Minibinder design against bacterial V-type ATPase subunit E

This site on subunit E of a bacterial V-type proton ATPase poses a problem of mixed chemistry. Its mostly helical surface sets leucines, phenylalanines and alanines close to lysines, arginine and glutamates, so a binder has to cover nonpolar surface while accommodating charged neighbours. The binder here is an 85-residue minibinder. All structures are predicted, and every verdict on binding is computed from their interfaces rather than measured.

Target sequence: MAGLETIIGQIRKESEDSAARTTAAARQKAEEILAQARAEAEEECAAVREASKKRTKEILERGRSAAELKVRQGLLAKKQELISQVLEDALKKAKNLEPERYFDAVVKLAAESAMEGEGTVYFSQADLDRLPARLEERLNAAVREKNASLKISGESREIDGGFVLSYGGIEENCSFDAIFDSAREHLQDEVGKILFS

Starting binder, the initial running best: GKTIWLLFLAGFVIKENVVKNLPDEEERERIIKRAEKILERVAKEFLKELAEEGNFELFEEVKEALEKGDYEKVFDLFLKNPSSQ

Structure prediction before any mutation:
């Protein structure tokens, strides 16, 4: 009779111990499942951060490359603009030379451009209205070594500085605009060297 | 030739007009010195032409102007010399 309560207590304790072991095992398995899920989530978050960092770096690099190209293009355009401005101002200076210097340049250009034989020189109306008194004599003195002669026509040409030469109806444009255009690449190179090298 | 007098004009334009717009004194002085070197080179090409032509009287005039750095005078003398190419 005294052993029955002890036996019942032992049976209850064994049942409680078994339930506790089952519960502890389930909790440990649940913790293992959660730890694995956290590790996988952390790995996925790390992969997303790394992909985002890589994409951000790529976007910034493309932006830097585009910006560098734009700066280089703008610098080249600005350099070209300044060189062109110098050439325009030099051409304007040529056209606005004092009359003595202007016609000295005309005589020199005619001496360089004239061909053997008889040629006709045409000026703008503005230049015809201000011709030096002995310009034709000066032209012929300057071209004599070429066995050439030049006659100034009273007929004008639509040019801004310089002259037009005619030989047998074939005209050569010796205007200041034409001379600058023919020398343009050389002048651009030399001015560019002065300004930027 | 034809390019010599155009280079004179470009050199003068650079010295007179371009440097006015440069903000830095050191850069202005550098550009002026370069323009003067080009003008000097062009003046020496003219001297070479005069020597080849045997025009020693004008050669000495140009040389004196160049030694004084009077590129305007060199330019005037250049324009007054008929080409003898």
């Amino acid at each position: 009779m005294a052993g029955l309560e002890t036996i019942i207590g032992q049976i209850r304790k064994e049942s409680e111990d078994s339930a506790a072991r089952t519960t502890a095992a389930a909790r440990q398995k649940a913790e293992e499942i959660l730890a694995q899920a956290r590790a996988e989530a952390e790995e996925e978050c790390a992969a997303v951060r790394e992909a985002s960092k890589k994409r951000t770096k790529e976007i910034l690099e493309r932006g830097r490359s585009a910006a560098e190209l734009k700066v280089r293009q703008g610098l080249l355009a600005k350099k070209q603009e300044l060189i062109s401005q110098v050439l325009e101002d030099a051409l304007k200076k040529a056209k606005n030379l004092e009359p003595e210097r202007y016609f000295d340049a005309v005589v020199k250009l005619a001496a360089e451009s004239a061909m053997e034989g008889e040629g006709t020189v045409y000026f703008s109306q503005a230049d015809l209205d201000r011709l030096p008194a002995r310009l034709e004599e000066r032209l012929n003195a300057a071209v004599r070594e070429k066995n050439a002669s030049l006659k100034i026509s009273g007929e004008s040409r639509e040019i801004d500085g310089g002259f037009v030469l005619s030989y047998g109806g074939i005209e050569e444009n010796c205007s200041f605009d034409a001379i600058f255009d023919s020398a343009r690449e050389h002048l651009q190179d030399e001015v560019g060297k002065i300004l930027f090298s | 030739g034809k390019t010599i007098w155009l280079l004179f004009l470009a050199g003068f334009v650079i010295k007179e007009n371009v440097v006015k717009n440069l903000p830095d004194e050191e850069e202005r002085e550098r550009i002026i010195k370069r323009a003067e070197k080009i003008l000097e080179r062009v003046a020496k090409e003219f001297l070479k032409e005069l020597a080849e032509e045997g025009n020693f009287e004008l050669f000495e005039e140009v040389k004196e102007a160049l030694e004084k750095g009077d590129y305007e005078k060199v330019f005037d003398l250049f324009l007054k010399n008929p080409s003898s190419q």

In terms of binding the target, N81D presumably leaves the binder on par with the running best. Asn81 sits in a loop after the binder's fourth helix and has a backbone hydrogen bond with target Lys108. Aspartate keeps that bond but forms no salt bridge with the lysine. A main-chain contact probably depends little on the side chain, and the edit is not kept.

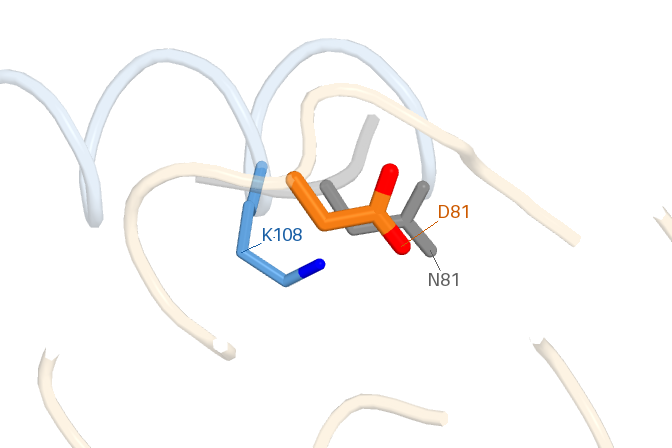
N81D beside target Lys108, with the old side chain gray, the new one orange and the target's residues blue. The close-ups each come from a single predicted structure, whose polar contacts are dashed; the text goes by what most predictions agree on, which may be fewer bonds.

R34K on the binder: predicted binding is flat against the running best. From the second helix, Arg34 lies against target Ile194 and Ser197 and hydrogen-bonds to Ser197 and the backbone of Lys193. Lysine instead touches target Leu195 and bonds to its backbone. Either long, positive side chain seems able to find partners at the end of the target chain. Arg34 stays.

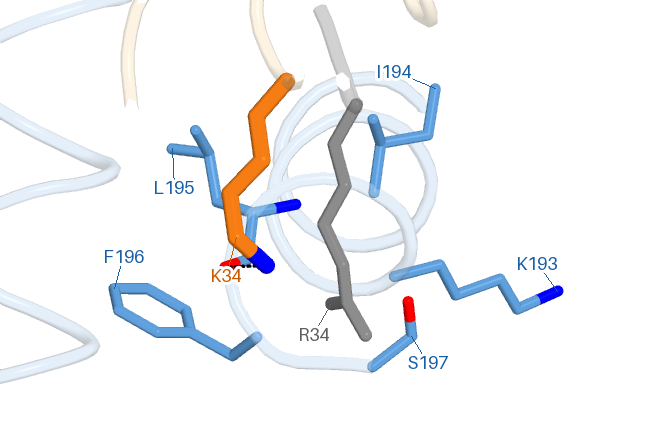
R34K with target residues Lys193 through Ser197.

The L6A variant's affinity for the target is estimated to be close to that of the running best. Leu6, on the first helix, meets target Phe180 and Leu187, and the much smaller alanine still reaches both. Binder Trp5 also picks up target Ile179 and Phe180, which may make up for the lost bulk. The edit is not adopted.

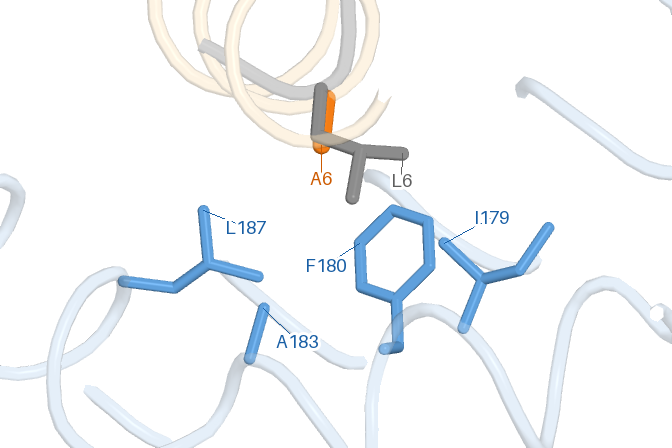
L6A among target Ile179, Phe180, Ala183 and Leu187.

With E16D, modelled binding comes out about equal to the running best. Glu16 on the binder's first helix forms a salt bridge with target Lys93, whereas aspartate, one carbon shorter, holds no lasting contact with the target. The bridge apparently contributes little, as is common for ion pairs that compete with water. Glu16 is retained.

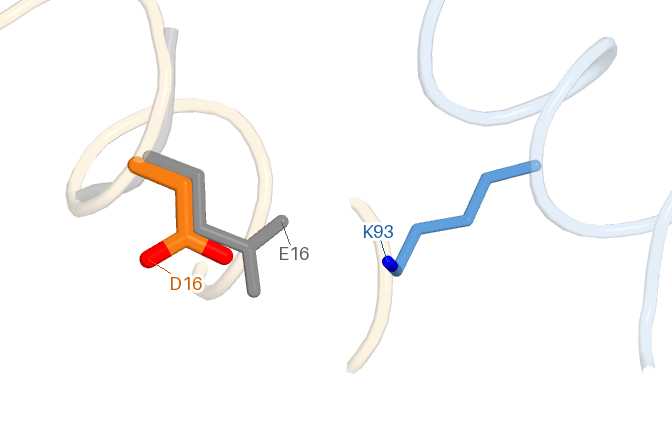
E16D near target Lys93.

L6D presumably makes the binder far inferior to the running best at binding the target. Of leucine's partners, target Phe180 and Leu187, aspartate keeps only Leu187. Since alanine is tolerated here, smaller size is an unlikely cause. More probably, a carboxylate pays heavily for giving up water among nonpolar side chains. The edit is discarded.

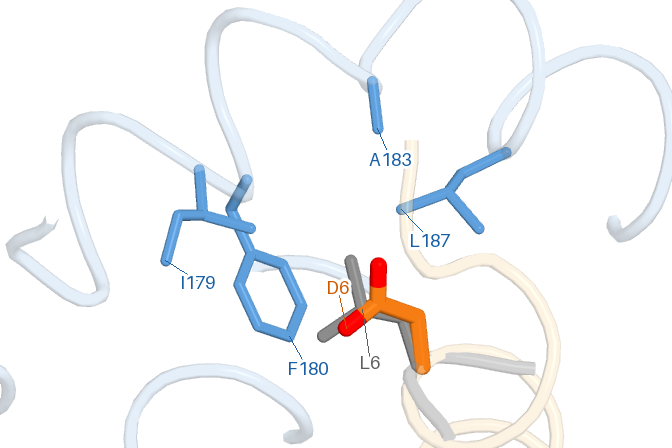
L6D among target Ile179, Phe180, Ala183 and Leu187.

For K2R, predicted binding is level with the running best. Lys2, at the start of the binder's first helix, rests against target Leu109. Arginine keeps this and adds contact with target Ile179, a backbone hydrogen bond with Glu112, a hydrogen bond to Ser113 and a salt bridge with Glu172. The richer network brings no clear gain, perhaps because new polar bonds largely replace bonds to water. Lys2 stays.

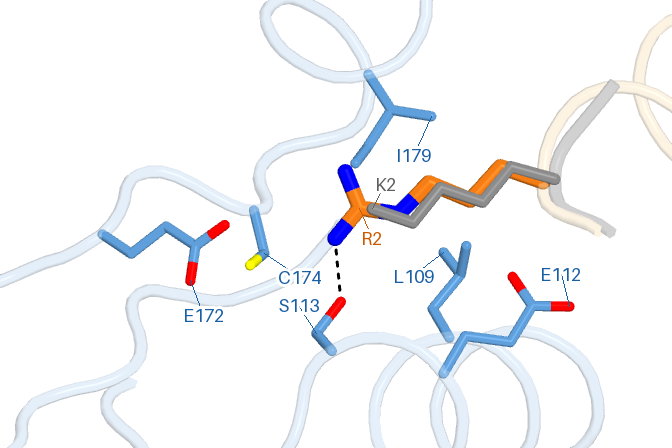
K2R with target Leu109, Glu112, Ser113, Glu172, Cys174 and Ile179.

The L9H variant's affinity is estimated to be lower than that of the running best. Leu9 on the first helix lies against target Lys93 and Ala94. Histidine touches these along with Ala90 and Leu97, while the distant salt bridge from binder Lys80 to target Glu100 disappears. A rigid, polar ring that finds no hydrogen bond to the target plausibly suits this largely nonpolar spot less well than leucine. The edit is dropped.

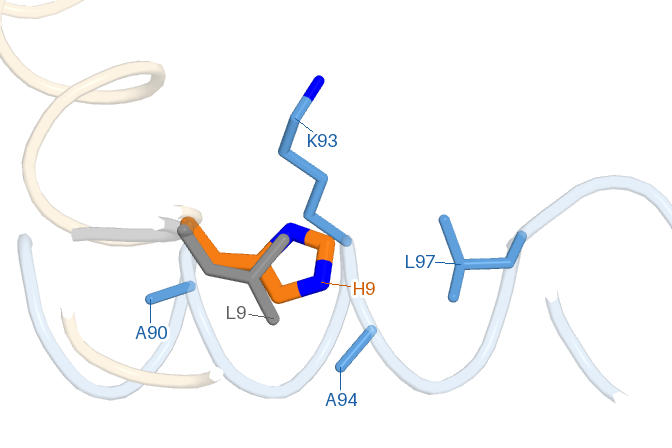
L9H against target Ala90, Lys93, Ala94 and Leu97.

With W5F, computed binding comes out stronger than for the running best. Trp5 on the first helix contacts target Ala94 and Phe176. Phenylalanine keeps Phe176 and trades Ala94 for Leu97, Ala105 and Leu109, and binder Leu6 now reaches target Ile179. The smaller ring, which has no polar NH to satisfy, appears to settle more fully into this hydrophobic pocket. W5F is carried forward, and this candidate becomes the running best.

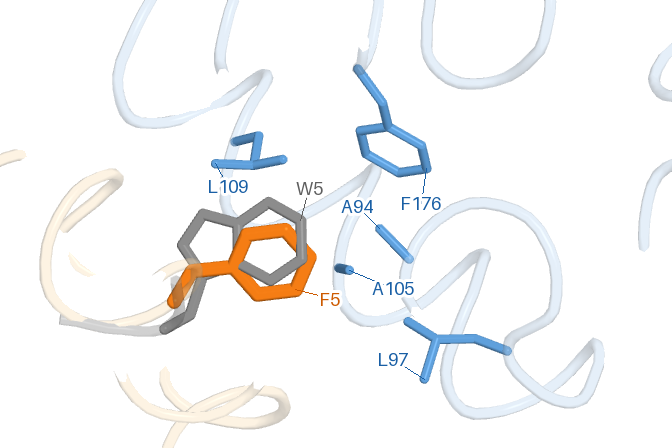
W5F among target Ala94, Leu97, Ala105, Leu109 and Phe176.

In terms of binding, I38F presumably makes the binder superior to the running best. Ile38 on the second helix touches only target Ile194, while phenylalanine also extends to Glu190. Elsewhere, binder Ile14 shifts from target Leu195 to Val191, and binder Gly1 gains a backbone hydrogen bond with target Glu112. A nonpolar side chain with longer reach may cover this face of the target's last helix better. I38F joins W5F in the running best.

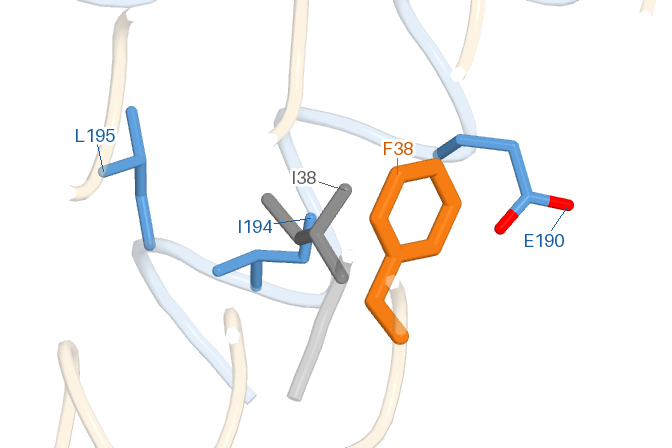
I38F beside target Glu190, Ile194 and Leu195.

L9W on the binder: predicted binding is sharply down against the running best. Leu9 at this stage contacts target Lys93, Ala94 and Phe180. Tryptophan loses Phe180, adds Ala90 and Leu97, and hydrogen-bonds to the backbone of Ala90. Meanwhile, binder Phe5 loses target Leu97 and Phe176, and binder Phe12 loses target Lys93. The bulky indole seems to crowd its neighbours out of place. Together with the histidine result, this suggests that the space suits a flexible aliphatic group better than a ring. Leu9 stays.

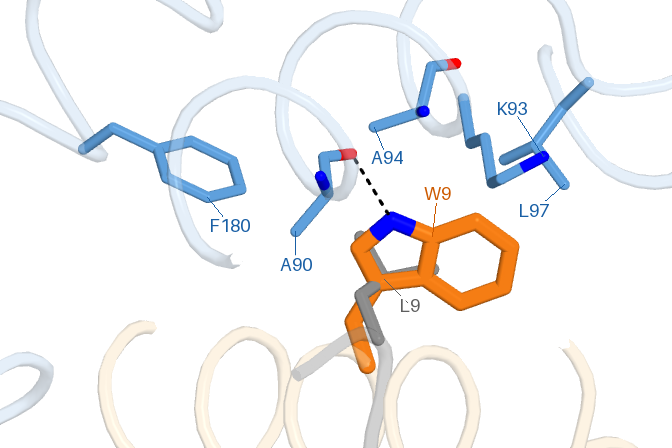
L9W against target Ala90, Lys93, Ala94, Leu97 and Phe180.

The N81H variant's affinity is estimated to be similar to that of the running best. Like asparagine and aspartate, histidine at this loop position makes only the backbone hydrogen bond with target Lys108. This supports the idea that the side chain matters little here, and the edit is not kept.

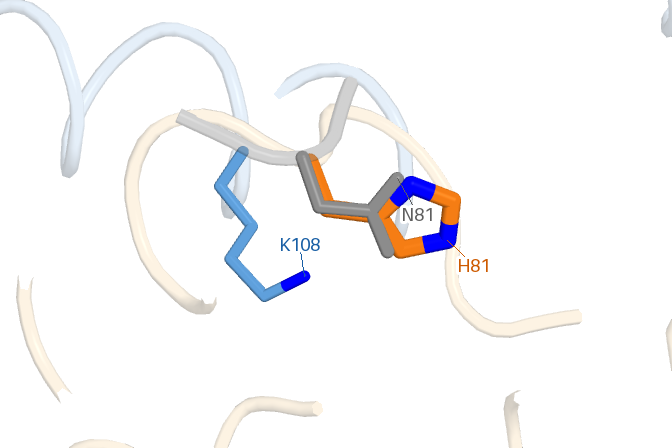
N81H beside target Lys108.

With L79I, modelled binding comes out roughly the same as for the running best. Leu79 on the binder's fourth helix lies against target Arg101 and Ala105. Isoleucine holds both and also touches Asp104. The two isomers offer a similar amount of nonpolar surface, which probably matters more here than where the chain branches. Leu79 is retained.

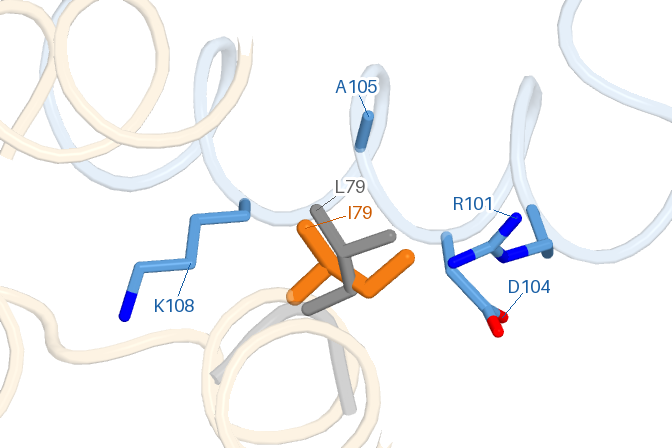
L79I with target Arg101, Asp104, Ala105 and Lys108.

P82V presumably leaves the binder on par with the running best in binding the target. Pro82, in the binder's final loop, touches target Ala142, and valine adds Val107. An extra nonpolar contact on a likely mobile tail may be worth little. The edit is not adopted.

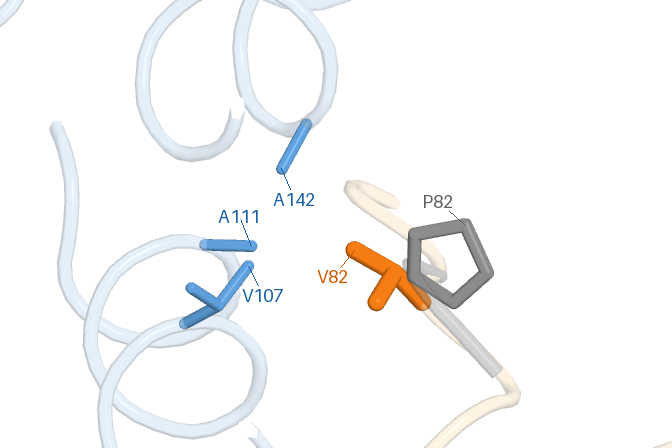
P82V near target Val107, Ala111 and Ala142.

For K2E, predicted binding is flat against the running best. Lys2 now contacts target Leu109, has a backbone hydrogen bond with Glu112 and hydrogen-bonds to Ser113. Glutamate keeps the Leu109 and Glu112 interactions, loses Ser113 and touches Ile179. Lysine, arginine and glutamate all fare alike, which suggests that the carbon stem lying against Leu109 counts for more than the charge at its tip. Lys2 stays.

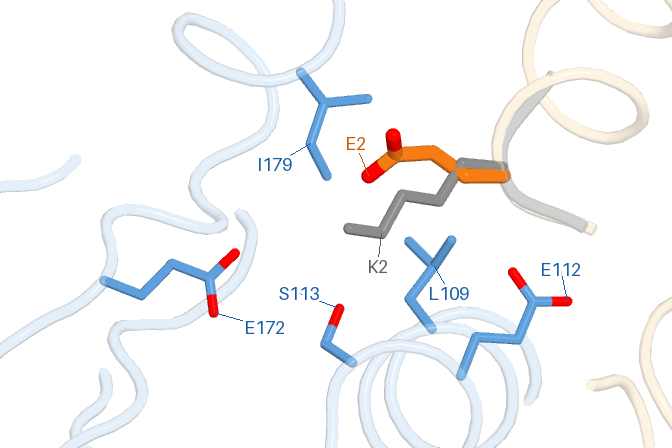
K2E with target Leu109, Glu112, Ser113, Glu172 and Ile179.

The F38M variant's affinity is estimated to be close to that of the running best. Methionine keeps phenylalanine's contact with target Ile194 but not with Glu190, and binder Arg34 loses a hydrogen bond to the backbone of target Leu195. Neither an aromatic ring nor the Glu190 contact therefore seems essential. Methionine and phenylalanine both reach further than isoleucine and may cover Ile194 better, although the contacts alone do not settle this. Phe38 stays.

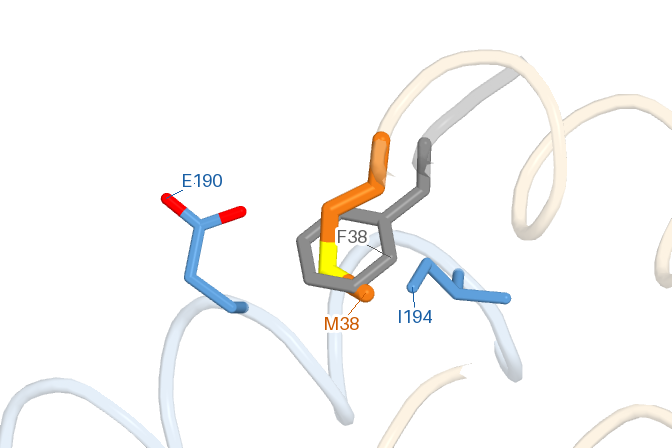
F38M beside target Glu190 and Ile194.

The best design overall is W5F+I38F. It is predicted to bind better than the starting binder, and its interface is modelled with confidence.

Final binder sequence: GKTIFLLFLAGFVIKENVVKNLPDEEERERIIKRAEKFLERVAKEFLKELAEEGNFELFEEVKEALEKGDYEKVFDLFLKNPSSQ

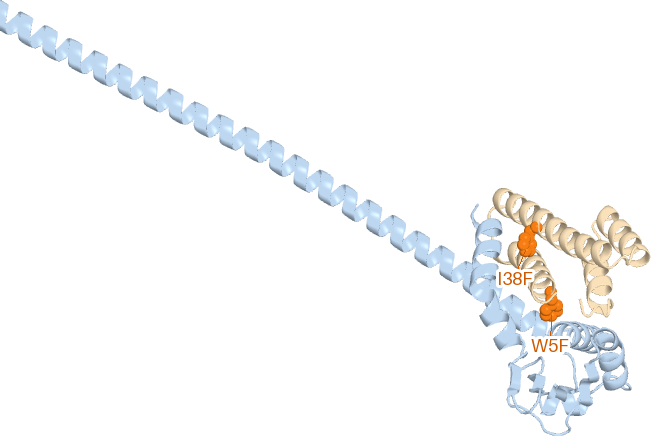
The final complex, with the target pale blue, the binder pale orange and the side chains changed by W5F+I38F as orange spheres.

Against this target, the predictions favor a closely fitted nonpolar face on the binder's first helix. Position 5 does better with phenylalanine than tryptophan, sitting among target Ala94, Leu97, Ala105, Leu109 and Phe176. Position 6, facing target Phe180 and Leu187, accepts leucine or alanine, and position 9 does best with leucine against target Lys93, Ala94 and Phe180. On the second helix, position 38 favors a long-reaching nonpolar side chain, phenylalanine or methionine, over target Ile194.

The edits to avoid are a negative charge at binder position 6 and histidine or tryptophan at position 9. Binder positions 2, 16, 34, 79, 81 and 82 tolerate the substitutions tried, and gaining or losing a salt bridge at position 2 or 16 scarcely moves predicted binding. The predictions reward nonpolar side chains of the right size and shape more than additional contacts as such.